A lysine on a loop of the target, a nuclease from Methylobacteriaceae, sits where a strand and a helix of a 68-residue minibinder come together on its surface.

Target sequence: MRIGCVLVLTGLTVPSGAGALDAPADVVAFAGAARHHIGERVTLDHCHLVYANEDEITCIGLSPQDADGTVRAAGKLLIRVAAAETRGRTRALAMCAGGGLGEDCEVSVSGEVFDASRSFGLGEAQLMGLREATICWPD

Starting binder: EEIVKIAVDFLGETFPFEIPKSDITDEGIEEAFYEAKEAALEEGFSERQANSVAYDYTGVLEWIKARQ

Folding the sequences together gives this model.
């Protein structure tokens, strides 16, 4: 098996109505609907790790260009890396804290959806996050 | 000179920015951080929220810079 993130459907089919987990979801599309998935474990593709420190890591979606040539950043999610994922957390802090956003920081992230709003001083359901998260690096 | 347009969506607000392509350098990105943070503070965001907008903006600039 290849080292790194392999987002492969294993052939083990979950018969539940949780169809949001059938394939990795795009960050931008999912962030707008994330409040409906609190408690579910999801996998998100094309997560750009743009901010990382000891307390938080954040993920955004990028739309490379829309019809008027504007590049759009949206779909922010707070990432709480699982305690066991120390190497992934250390890599994010070293490579993705504002100076290393190239291809090395476009990742897939799996985690349980939670309401992160209060950590930003907000009311409920304004900002979602993934907790107990694992980061799948592209190498 | 070519102007790059970037929009950052956060907390129901859209922050539009424009920057000359020639300014997408390490120094230009540092200046862009404070431009974006100030724009968000003027909108009424807290410092933590404004930093988040600024990181999104500069993250896009780094992404563009890597593709030049």
């Amino acid at each position: 098996m290849r080292i790194g993130c392999v987002l492969v459907l294993t052939g083990l089919t979950v018969p539940s109505g949780a169809g949001a987990l059938d394939a990795p979801a795009d960050v931008v599309a999912f962030a707008g609907a994330a409040r409906h998935h609190i408690g579910e474990r999801v996998t998100l593709d094309h997560c750009h790790l743009v901010y990382a420190n000891e307390d938080e890591i954040t993920c955004i979606g990028l739309s490379p260009q829309d019809a008027d040539g504007t590049v759009r950043a949206a779909g922010k999610l707070l990432i709480r890396v699982a305690a066991a994922e120390t190497r992934g957390r250390t890599r994010a802090l070293a490579m993705c804290a504002g100076g290393g956003l190239g291809e090395d920081c476009e990742v897939s992230v799996s985690g349980e959806v939670f309401d992160a709003s209060r950590s930003f001083g907000l009311g409920e359901a304004q900002l979602m996050g993934l907790r107990e998260a694992t980061i799948c690096w592209p190498d | 000179e070519e102007i790059v347009k970037i929009a950052v969506d956060f907390l129901g607000e859209t922050f539009p920015f424009e920057i000359p392509k020639s300014d997408i350098t390490d120094e230009g990105i540092e200046e862009a951080f404070y431009e974006a943070k100030e724009a968000a503070l003027e909108e009424g965001f807290s410092e933590r929220q404004a930093n988040s907008v600024a990181y999104d903006y500069t993250g896009v600039l780094e992404w563009i810079k890597a593709r030049q």

That lysine is K76. The binder's first strand pairs with the backbone of target V71 and A73, while its second helix lies across target Y51, I60, L62 and F120. All structures and binding effects here are computed predictions, not experimental findings. Every swap is made in the binder, on the running best, which begins as the starting design.

## Candidate 1

Problem: Is A66S predicted to raise, lower or preserve binding?

Solution: Preserve it. On the second helix, alanine grazes target G102, while serine rests against G102 and E103. The closer contact brings no clear gain, so alanine stays.

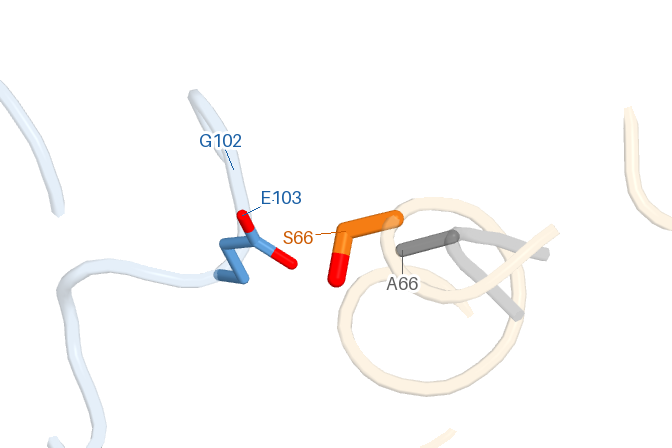
A66S beside target G102 and E103, with the old side chain gray, the new one orange and target residues blue. The close-ups each come from a single predicted structure, whose polar contacts are dashed; the text counts only contacts that most of the models share.

## Candidate 2

Problem: Does S52W+Y55W+V60L favour predicted binding or disfavour it?

Solution: Disfavours it. In the helix, W52 trades serine's hydrogen bond to target K76 for one to E56 and broader packing. Position 55 shifts from target Y51 to A52, and L60 meets target L62, A73 and L101. Binder F10 loses target F120. Extra packing apparently fails to repay the disruption, though no single swap can be blamed.

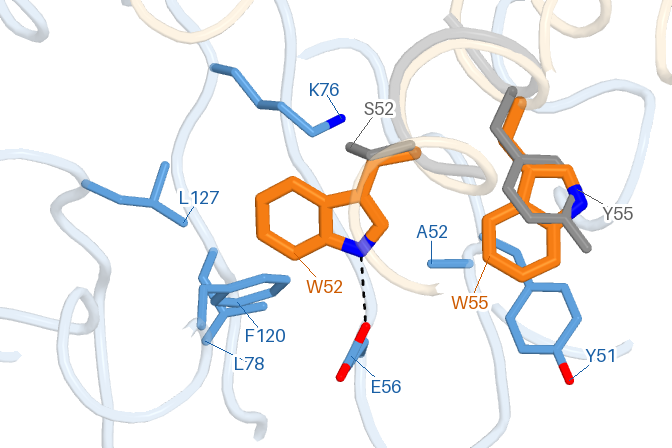
S52W and Y55W among target Y51, A52, E56, K76 and F120.

## Candidate 3

Problem: Is V8F+Q49H+W63N a predicted improvement over the running best?

Solution: No, it's a step backward. Strand residue F8 presses on target A73, and H49 keeps the hydrogen bond to target F120's backbone while adding packing. Farther along the helix, N63 meets target G102 where tryptophan covered L62. Losing that nonpolar cover may contribute.

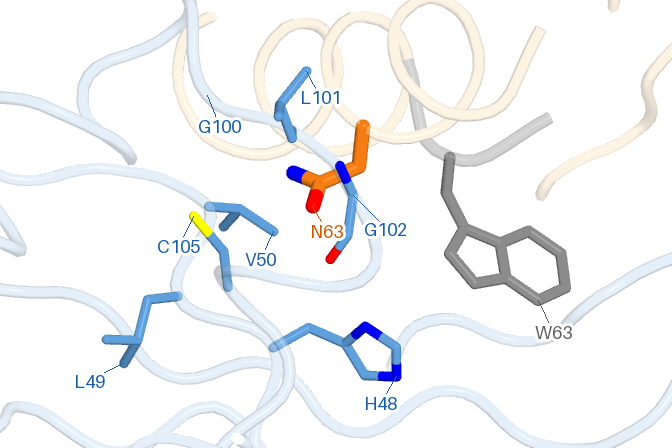
W63N near target H48, V50, L101 and G102.

## Candidate 4

Problem: Does A66K raise, lower or preserve modelled binding?

Solution: Preserves it. Alanine skims target G102, and lysine extends toward the acidic E103 and D104 as well, but forms no salt bridge. This helix position seems too peripheral to matter much.

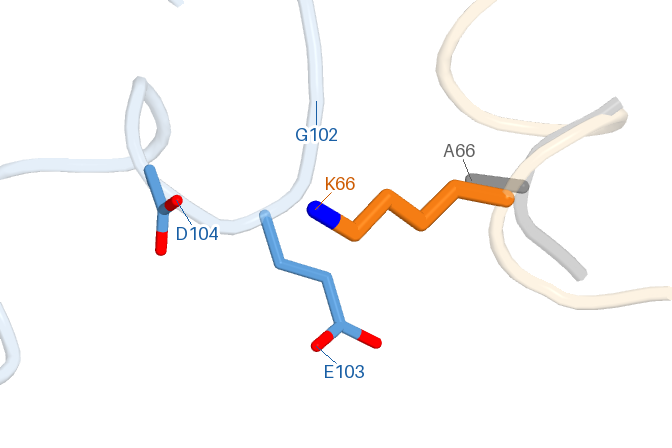
A66K with target G102, E103 and D104.

## Candidate 5

Problem: Is F10Y+Y55L+V60M expected to favour binding or disfavour it?

Solution: Disfavour it, strongly. In the running best, F10 lies against target K76 and F120, Y55 against target Y51, and V60 near target L62. The variant cannot be placed reliably on the target, so there are no new contacts to explain the loss.

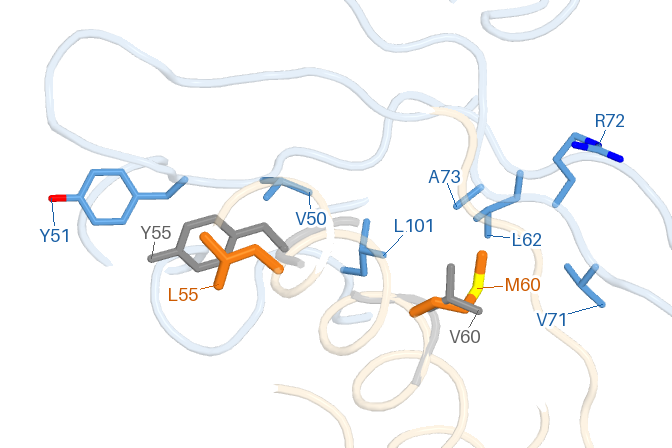
V60M and Y55L with target V50, Y51, L62 and V71.

## Candidate 6

Problem: Does I6W+R48W+R67Y improve on the running best in the predictions?

Solution: No, it's a long step backward. Binder I6 and R67 start with only glancing contacts, but helix residue R48 forms a salt bridge with target E56, hydrogen-bonds to the S119 backbone and leans on F120. Tryptophan cannot supply that charge, a plausible cost, although the variant's position is too uncertain to tell.

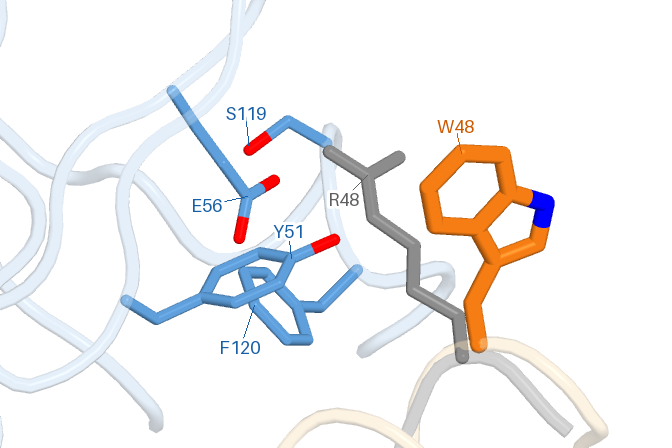
R48W, laid onto the earlier design's pose, near target Y51, E56, S119 and F120.

## Candidate 7

Problem: Is A7Q expected to raise, lower or preserve binding?

Solution: Preserve it. Glutamine keeps the strand's backbone hydrogen bonds to target V71 and A73. It adds a hydrogen bond and packing with target R72, but binder D9 stops packing there, so the changes may cancel.

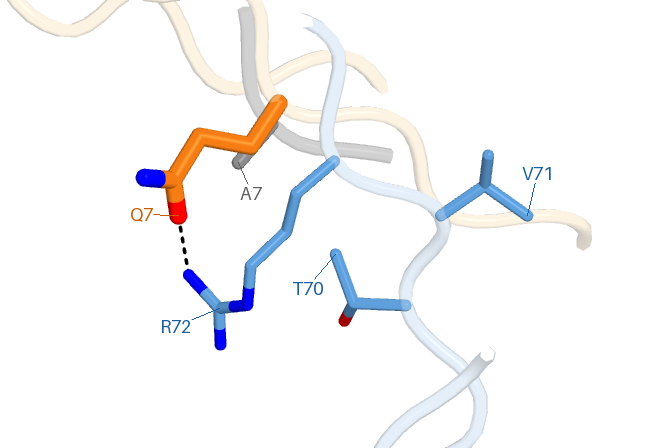
A7Q alongside target T70, V71 and R72.

## Candidate 8

Problem: Does V8F alone favour computed binding or disfavour it?

Solution: Disfavours it, heavily. Valine only brushes target A73, whereas phenylalanine presses against it. Next door, binder D9 loses its salt bridge to target R72 and its packing on R72 and A74. The ring probably disturbs the fit of the paired strand.

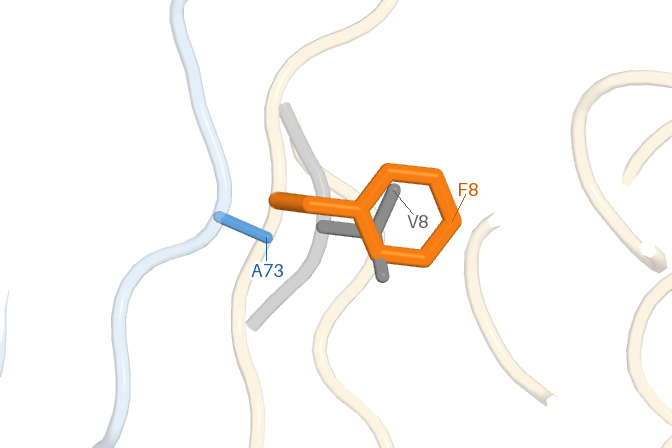
V8F next to target A73.

## Candidate 9

Problem: Is the D56N variant an improvement in predicted binding?

Solution: No, it's a large step backward. The helix aspartate forms a salt bridge with target K76 and rests on I60, while asparagine only grazes both. Because the two side chains are similar in size, the lost negative charge is the likely cause.

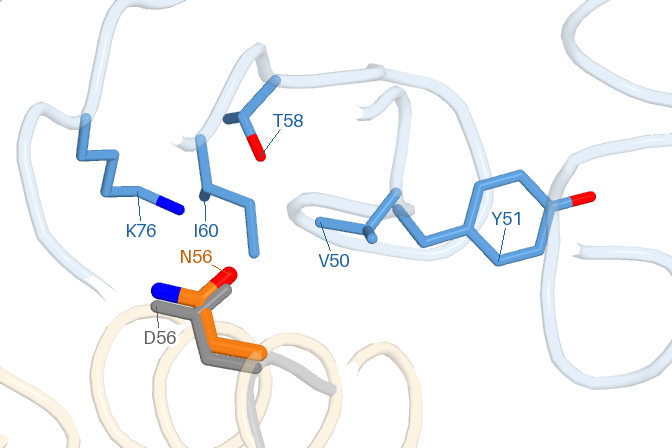
D56N among target V50, T58, I60 and K76.

## Candidate 10

Problem: Does F10Y alone raise, lower or preserve predicted binding?

Solution: Lowers it. Tyrosine stays against target K76 but leaves F120. Binder Q49 also loses its hydrogen bond to target F120, and binder D56 its contact with target I60. The added hydroxyl seems to fit poorly at this strand position.

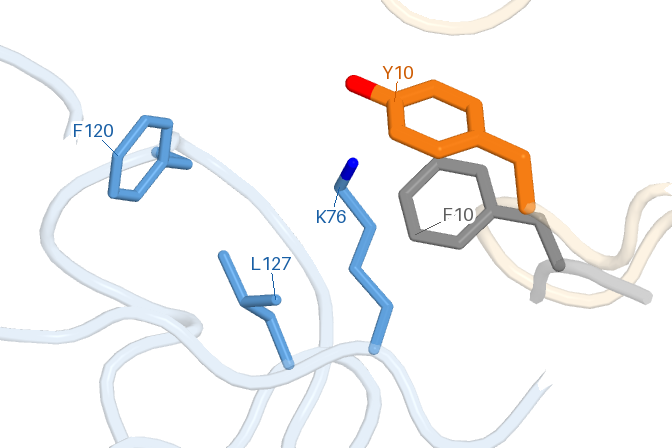
F10Y with target K76, F120 and L127.

## Candidate 11

Problem: Does V60T favour modelled binding or disfavour it?

Solution: Favours it. Valine sits loosely by target L62, V71 and A73, while threonine settles onto L62. It offers a similar branched shape with a hydroxyl, though no new hydrogen bond to the target explains the gain. V60T joins the running best.

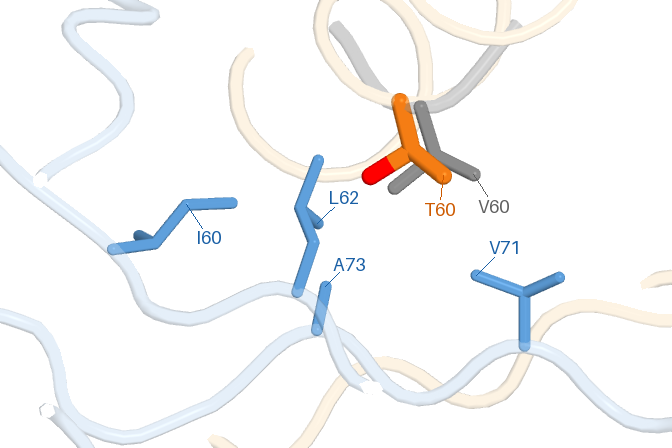
V60T facing target I60, L62, V71 and A73.

## Candidate 12

Problem: Is V8W a predicted improvement over the new running best?

Solution: No, it's a major step backward. Tryptophan bears on target A73, which valine hardly reaches, and binder L11 and Q49 pick up contacts elsewhere. As with phenylalanine, an aromatic ring appears too bulky for this strand position, despite the additions.

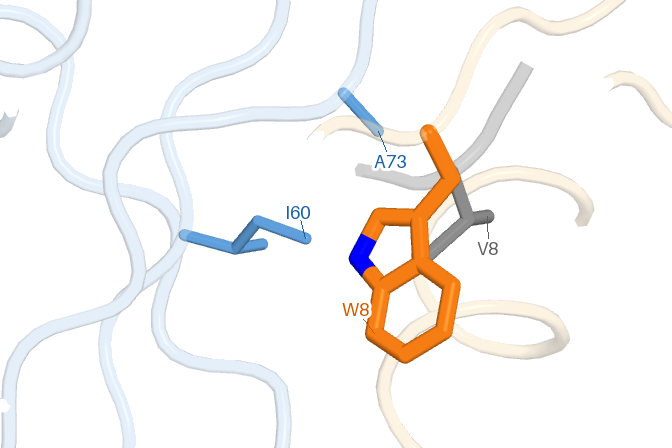
V8W near target I60 and A73.

## Candidate 13

Problem: Does V8I+D9L+Y55V raise, lower or preserve computed binding?

Solution: Preserves it. I8 stays in light contact with target A73. L9 gives up the salt bridge to target R72 but keeps the backbone pairing, and V55 touches target V50 as well as Y51. Gains may offset losses, and none of the swaps is kept.

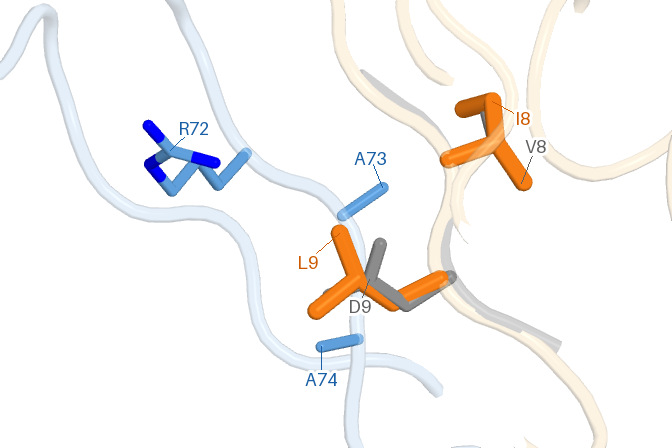
D9L and V8I along target R72, A73 and A74.

## Candidate 14

Problem: Is T60F predicted to favour binding or disfavour it?

Solution: Disfavour it, sharply. Phenylalanine retains threonine's contact with target L62 and adds V71, so the contacts alone do not explain the drop. The patch is nonpolar, but there may be too little room under the helix for a ring.

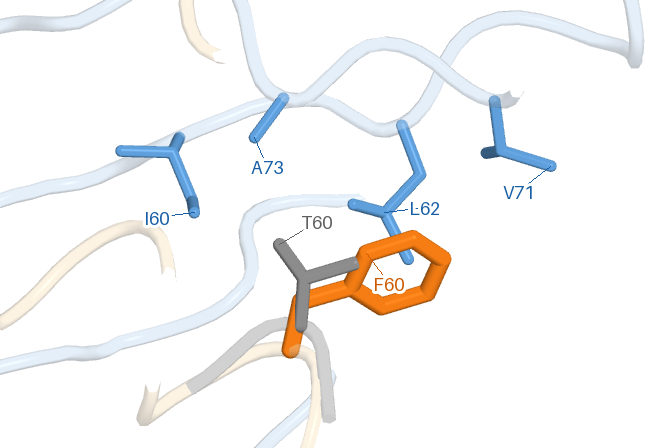
T60F with target I60, L62, V71 and A73.

## Candidate 15

Problem: Is L11Q+Q49L+E62R expected to bind better than the running best?

Solution: Yes, it's an improvement. Loop residue Q11 keeps leucine's contact with target L122 and adds a hydrogen bond to the Q126 backbone. In the helix, L49 turns a light touch into nonpolar packing on target F120 and L122, and R62 lies along target G99 and G100, which glutamate only skimmed.

Binder F10 moves from target F120 to L127, and binder S52 also leaves F120. The credit cannot be divided, and all three swaps are carried forward.

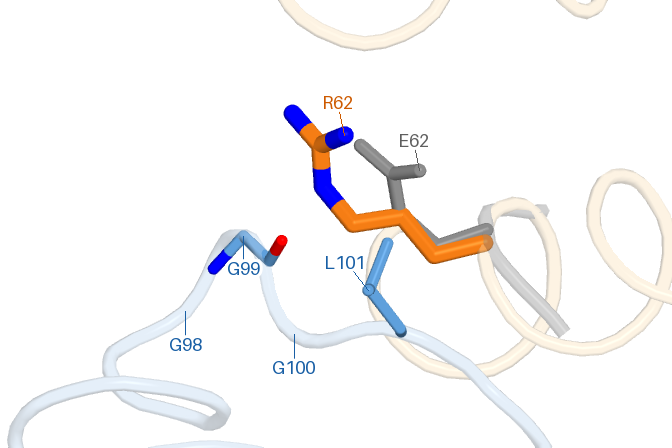
E62R beside target G98, G99, G100 and L101.

## Candidate 16

Problem: Does A7Y+R48N+T60V raise, lower or preserve predicted binding?

Solution: Lowers it. Y7 adds packing on target T70, but the shorter, neutral N48 loses arginine's bonds to target E56 and S119. V60 shifts from target L62 to V71 and undoes an earlier beneficial swap. Either helix change could account for the decline.

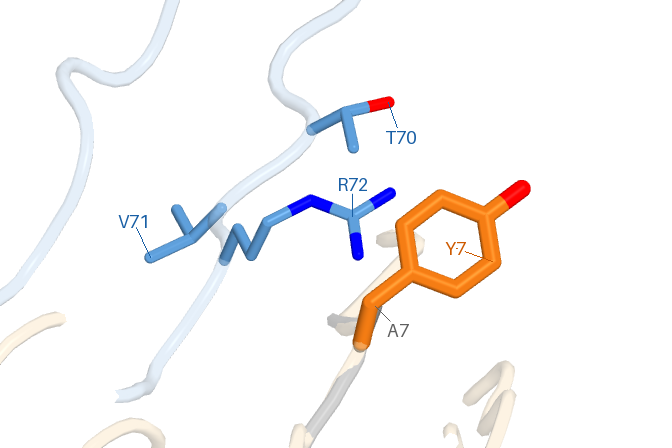
A7Y beside target T70, V71 and R72.

## Candidate 17

Problem: Does T58K favour computed binding or disfavour it?

Solution: Neither, it seems. Threonine and lysine alike only graze target G98 from the helix, and the new charge finds no partner on the target. Binder D9 takes over from A7 in packing against target R72. Threonine stays.

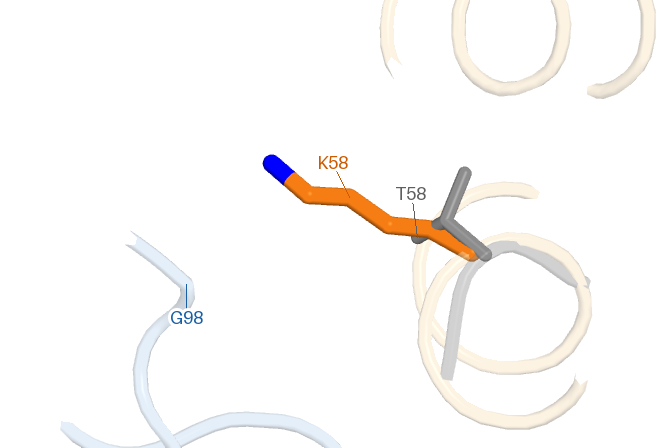
T58K near target G98.

## Candidate 18

Problem: Is V8L+F10Y+R48V a modelled improvement over the running best?

Solution: No, it's a step backward. L8 still just brushes target A73, Y10 loses target L127, and V48 keeps target F120 but forfeits the bonds to E56 and S119. Binder D9's salt bridge to target R72 also goes. F10Y is unfavourable alone, and the lost charge pairs may add to the cost.

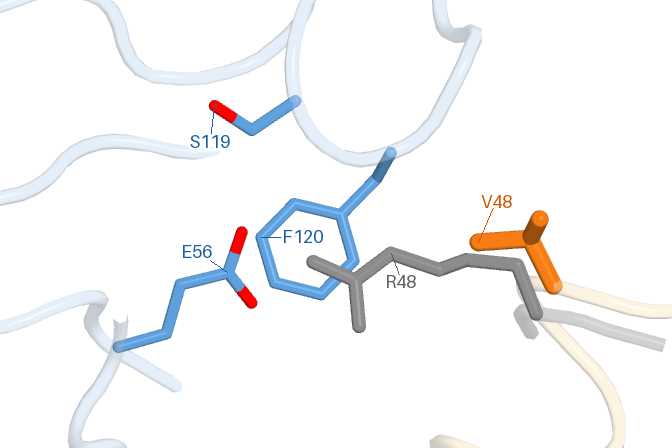
R48V with target E56, S119 and F120.

## Candidate 19

Problem: Is A7T predicted to raise, lower or preserve binding?

Solution: Preserve it. Threonine loses alanine's packing on target R72 but keeps the backbone hydrogen bonds to V71 and A73. As with glutamine, the backbone seems to matter more here than the side chain. The swap is not kept.

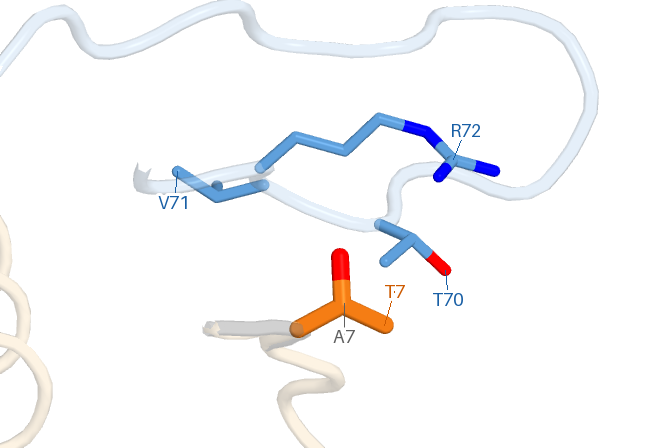
A7T alongside target T70, V71 and R72.

## What does this target want?

The overall best carries L11Q+Q49L+V60T+E62R. It is predicted to bind far better than the start, with a confidently modelled interface.

Final binder: EEIVKIAVDFQGETFPFEIPKSDITDEGIEEAFYEAKEAALEEGFSERLANSVAYDYTGTLRWIKARQ

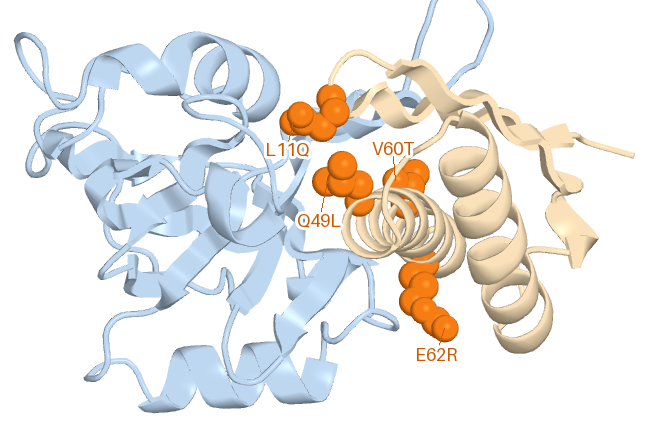
The whole final complex, with the target pale blue, the binder pale orange and the side chains of L11Q+Q49L+V60T+E62R as orange spheres.

The predictions favour a binder strand whose positions 5, 7 and 9 pair with the backbone of target V71 and A73, with some freedom in the side chain at 7. They prefer a modest aliphatic residue at 8 and phenylalanine at 10, against target K76.

On the helix, they favour aspartate at 56 for target K76 and a compact threonine at 60 for target L62. Arginine at 48, paired with target E56, and tryptophan at 63, over target H48 and L62, also look worth keeping, though they are replaced only in combinations. Binder Q11, L49 and R62 help as a set, while 58 and 66 seem indifferent to the swaps tried.

The predictions argue against aromatic rings at 8 or 60, tyrosine at 10 and loss of the charge at 56. On this surface, added bulk often makes more contacts without improving predicted binding.